A tyrosine on a helix of the target, a TetR family transcriptional regulator from Peptoniphilus, offers its broad aromatic ring to a helical minibinder of 67 residues. Every structure and change in binding described here is computed, and none is measured.

Target sequence: MKDEITESIIECGKNEFLENGFEKASLQEICKKSNITTGAFYRRFKSKTDLFETIVSPSVLSVKNLVSSPNDDVPTFIRKVLNGNQDEDTLLNFFEHRDNIILLLNAAEGTKYAEFFHNVAKSMSDVAYKYLSSMEEAHEISEEELHIFMSSYLQAIFEAVVHAQNKDEYRTYVENLNKFYNWEKILTD

Starting binder: SSPAARVREILETGEFERNPESVLPFLADLADQRPELDDLALEAADAAPDPEGMRATLERVLEEVER

The binder's second helix lies against that tyrosine, target Y42, and its neighbour R43. Its third helix meets target S26, L27, Q28, C31, T37 and T38. Each candidate is made from the best design so far, called the baseline, and compared with it.

The first candidate carries A45->F in helix 3, where alanine grazes target L27 and Y42. Introduced into this binder, the mutation is a large setback for predicted binding. No reliable bound arrangement emerges, perhaps because the phenyl ring needs more room than the gap allows.

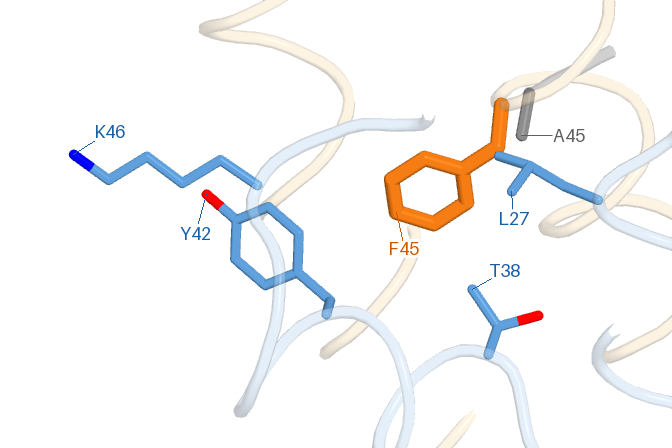
A45->F beside target L27, T38, Y42 and K46, with the old side chain gray, the new one orange and target residues blue. Only one of the repeated predictions is pictured each time, with dashes for its possible hydrogen bonds; the text counts only contacts that most of the models share.

Next come D38->E and D39->Q in helix 3. Binder D38 rests on target T37 and hydrogen-bonds to the side chain and backbone of target T38, while binder D39 only brushes target Q28. Grafting the pair onto the baseline improves its modelled grip, and both are kept. Glutamate preserves the hydrogen bonds and adds packing against target T38, and glutamine hydrogen-bonds to target Q28. Longer reach may help, although this comparison cannot divide the credit.

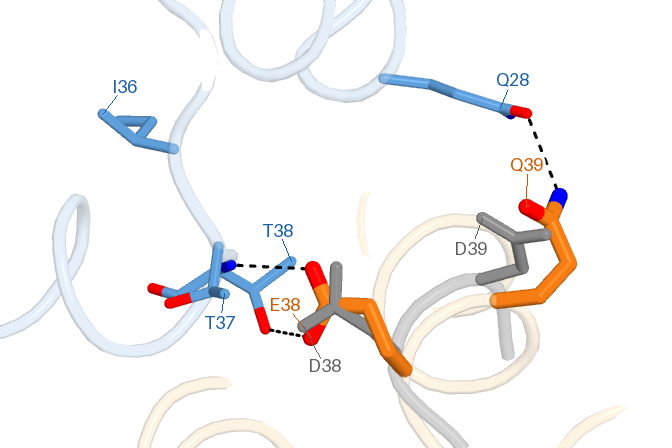
D38->E and D39->Q with target Q28, I36, T37 and T38.

In helix 2, A28->P replaces an alanine nestled against target T38 and Y42. The variant's predicted affinity sinks far below the baseline, and its placement becomes uncertain. Proline lacks a backbone amide hydrogen and may distort the helix at this close approach.

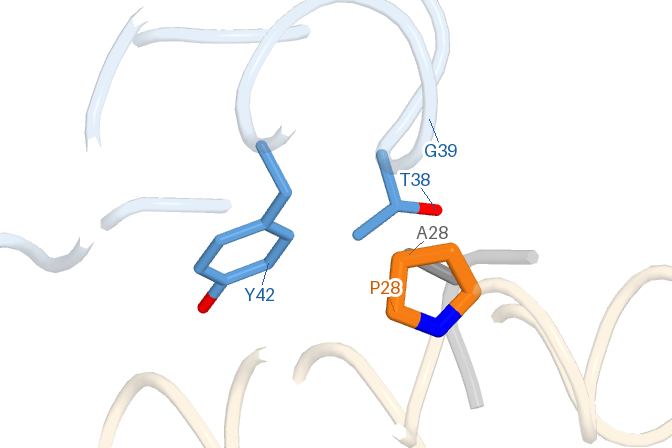
A28->P with target T38, G39 and Y42.

A41->V and A45->P alter two alanines of helix 3, the first skimming target T38 and the second now resting on target L27. Together they are a severe setback for computed binding, leaving no dependable complex. Crowding by the branched valine or helix distortion by proline could be responsible.

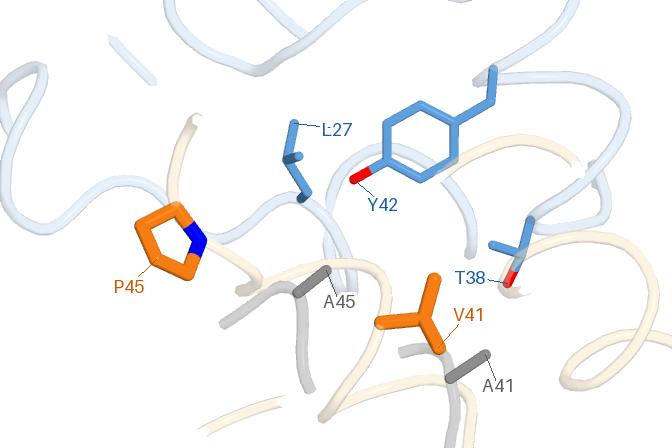
A41->V and A45->P with target L27, T38 and Y42.

The next candidate combines L11->I, at a helix 1 position without lasting target contact, and L42->A in helix 3, where leucine touches target Q28, C31 and T38. These mutations tighten the predicted grip and enter the baseline. Isoleucine makes no steady contact, alanine touches only target Q28, and binder Q39 loses its hydrogen bond. The contacts do not explain the gain, and neither mutation can claim it alone.

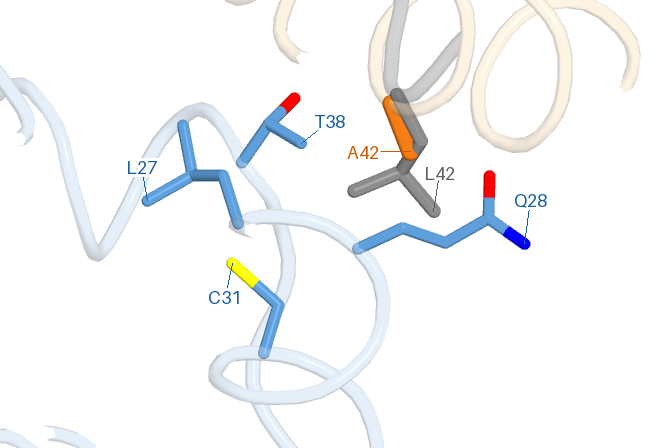
L42->A with target L27, Q28, C31 and T38.

A28->Y and D32->Q change helix 2, where the alanine meets target T38 and Y42 and the aspartate forms a salt bridge with target R43. Expected affinity falls far below the baseline, with no trustworthy placement of the binder. The bulky ring may not fit, and neutral glutamine cannot reproduce the charge pair.

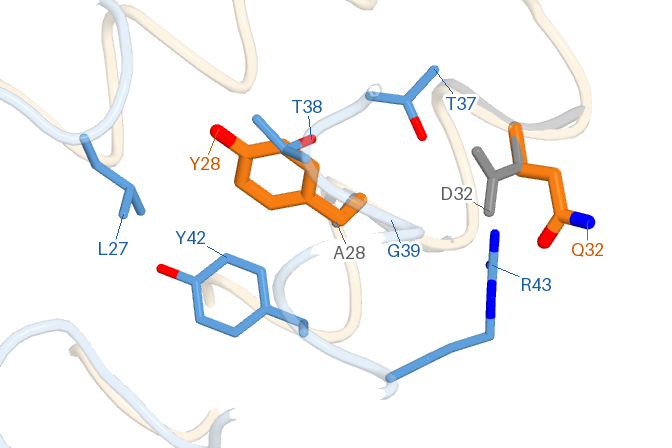
A28->Y and D32->Q, laid onto the earlier design's pose, near target T38, G39, Y42 and R43.

P25->H replaces a helix 2 proline that leans on target Y42. In this binder, the mutation is an improvement for predicted binding and is carried forward. Histidine keeps the tyrosine contact, lies against target K46 and hydrogen-bonds to its backbone. Binder Q39 also regains its bond to target Q28. A ring able both to pack and to hydrogen-bond probably suits this partly polar surface.

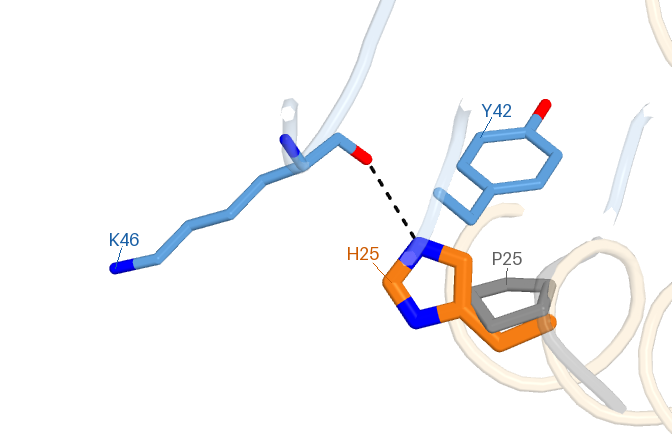
P25->H with target Y42 and K46.

V7->I in helix 1 and E17->R in a loop change residues that have no steady partner on the target. Adding them leaves the modelled grip about the same, and the baseline stands. Neither new side chain engages the target, which likely explains the result.

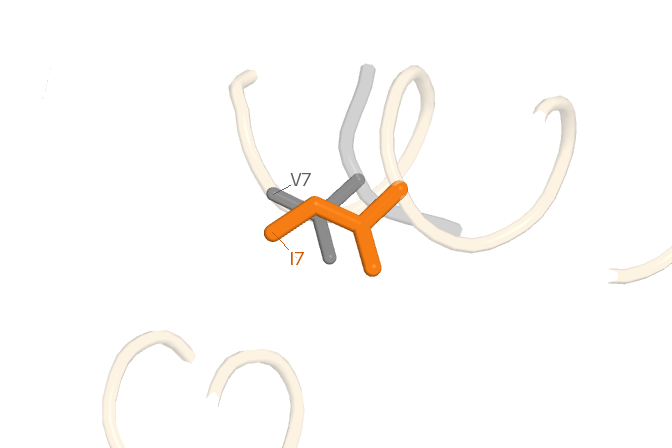
V7->I, with no target residue close enough to draw.

E17->R is then paired with Q33->V in helix 2, another position lacking persistent target contact. The variant's predicted affinity stays roughly level with the baseline, and it is not adopted. Again, neither replacement finds a lasting partner.

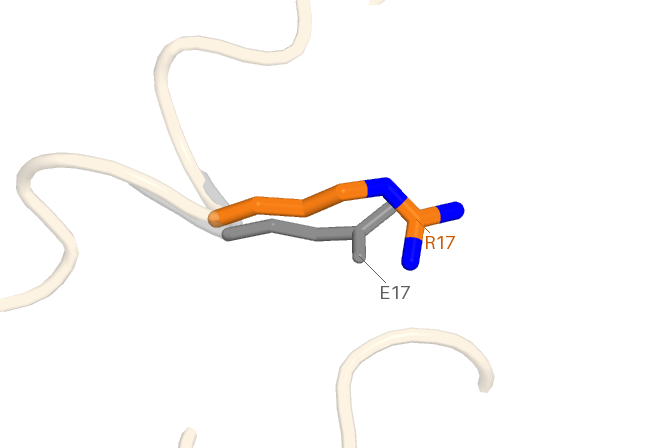
E17->R, with no target residue near enough to show.

Another candidate joins Q33->V to D29->S, also in helix 2, where the aspartate likewise holds no stable contact. The pair is essentially neutral for computed binding and is set aside. Serine and valine stay uninvolved, suggesting that these positions tolerate change even though their helix meets the target.

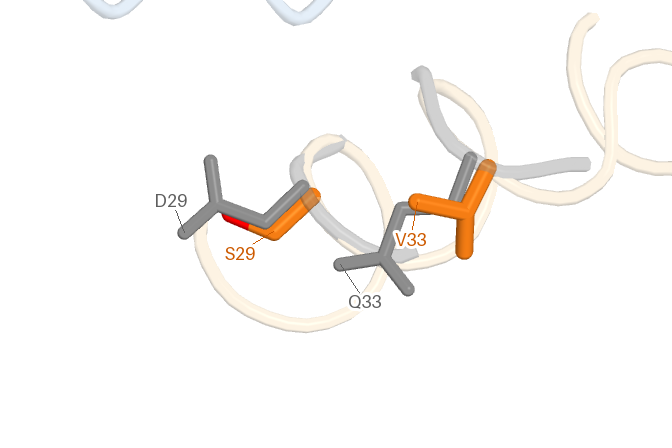
D29->S and Q33->V, with no target residue in range.

L24->V shortens a helix 2 side chain lying on target Y42, and A41->D replaces the alanine that skims target T38. Grafting them onto the baseline greatly loosens its predicted grip, and no convincing complex remains. Valine may fall short of the tyrosine, or aspartate may force a charge into a cramped space.

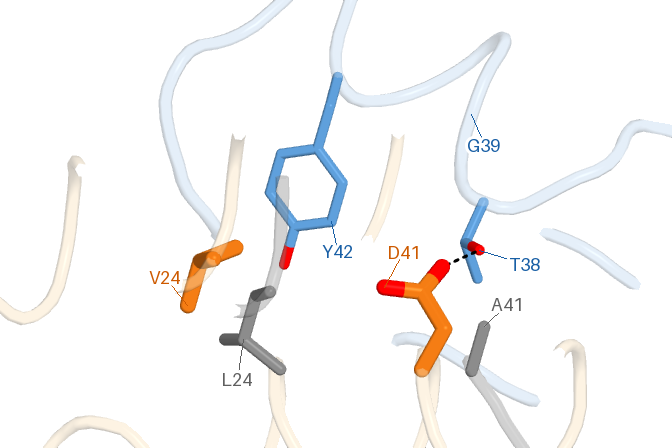
L24->V and A41->D with target T38, G39 and Y42.

D32->N and A41->E alter the salt-bridge partner of target R43 and that same alanine. Computed affinity drops far below the baseline, and the binder has no well-defined position. Asparagine keeps roughly the shape of aspartate without its charge, while glutamate adds both bulk and charge, so either could be at fault.

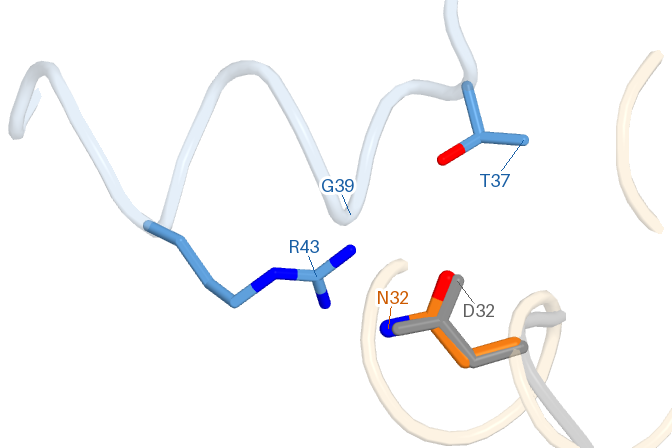
D32->N, laid onto the earlier design's pose, near target T37, G39 and R43.

E38->D restores the starting residue where glutamate touches target T37 and T38 and hydrogen-bonds to the latter. The reversal is about neutral for predicted binding, so glutamate stays. Aspartate keeps those hydrogen bonds and adds one through its own backbone. Binder A41 and D46 gain packing on target T38 and L27 respectively, while binder Q39 loses its hydrogen bond. Either acid appears to serve, perhaps because these small shifts offset one another.

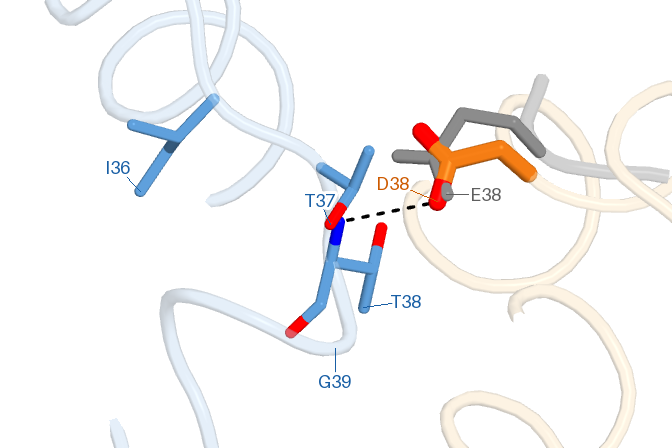
E38->D with target I36, T37, T38 and G39.

H25->V replaces the histidine that spans target Y42 and K46. This mutation sharply weakens the modelled grip. Valine still touches the tyrosine but loses both the packing and the hydrogen bond at target K46. Proline lacked these too, which supports the inference that reaching the lysine gives histidine its advantage.

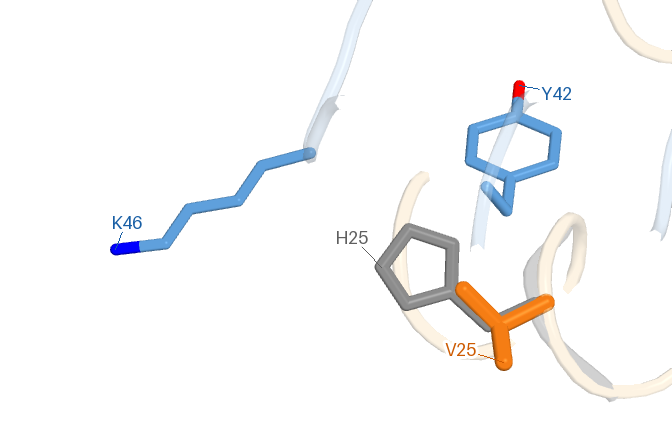
H25->V with target Y42 and K46.

A42->G removes the binder methyl group resting on target Q28. Expected affinity remains close to the baseline, which retains alanine. Glycine only grazes target Q28 and T38, and the backbone of binder Q39 gains a hydrogen bond to target Q28. The methyl group apparently contributes little, or the new bond makes up for it.

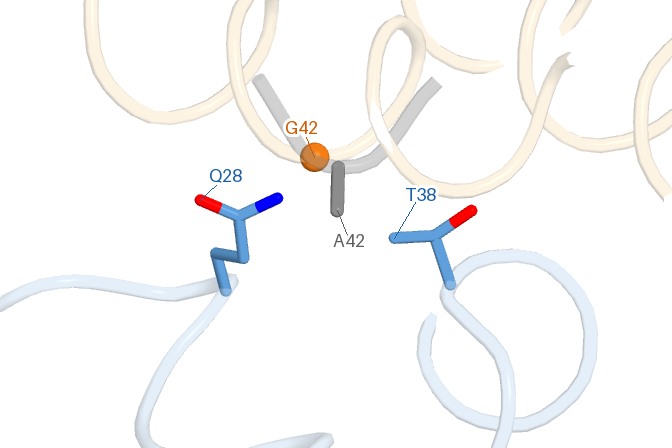
A42->G with target Q28 and T38.

D32->Q and Q39->M change the residues that form the salt bridge to target R43 and a hydrogen bond to target Q28. Introduced together, they are a large setback for predicted binding. Both interactions fade to glancing contacts, although binder D46 gains packing on target L27. The salt bridge is the likelier cause, since the bond from binder Q39 disappears in other candidates without a net penalty, but neither mutation is tested alone.

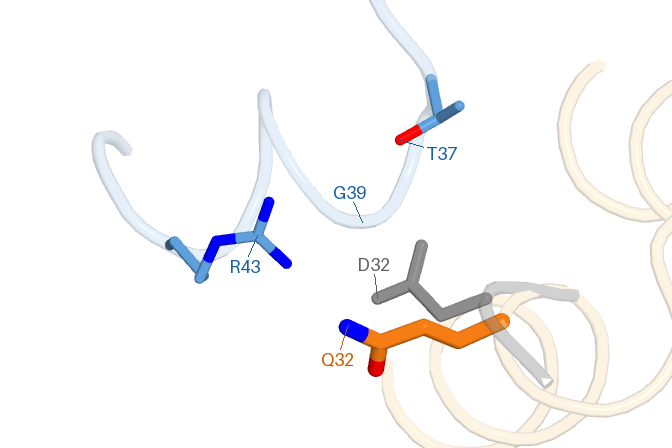
D32->Q with target T37, G39 and R43.

The best design carries L11->I, P25->H, D38->E, D39->Q and L42->A. It is predicted to bind far better than the starting binder, and its interface is modelled with confidence.

Final binder: SSPAARVREIIETGEFERNPESVLHFLADLADQRPELEQLAAEAADAAPDPEGMRATLERVLEEVER

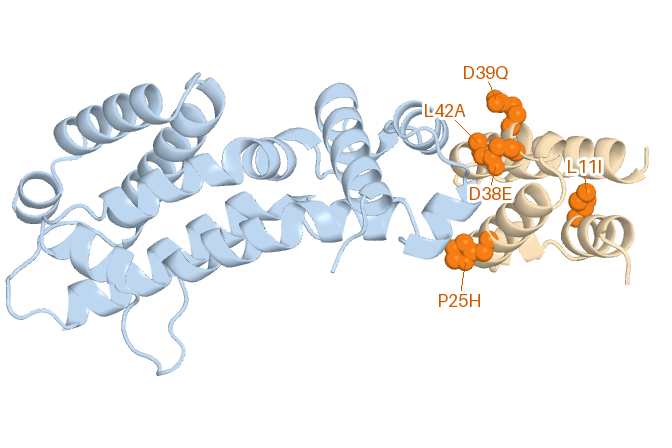
The final complex, with the target pale blue, the binder pale orange and side chains that differ from the start as orange spheres.

Along binder helix 2, the predictions favor L24, H25 and A28 gathered around target Y42, with histidine also reaching the backbone of target K46, and a negatively charged D32 opposite target R43. Along helix 3, they favor either acid at position 38 to hydrogen-bond with target T38, and they accommodate a polar Q39 and a small residue at position 42 beside target Q28. Binder D46, never varied, hydrogen-bonds to target S26 and the backbone of target L27 and Q28.

The predictions also favor keeping alanine at binder positions 28, 41 and 45. They argue against proline or an aromatic ring at 28 and 45, a larger side chain at 41, valine at 25 and a neutral amide at 32, although several of these warnings, including all those at 32 and 41, rest on paired mutations.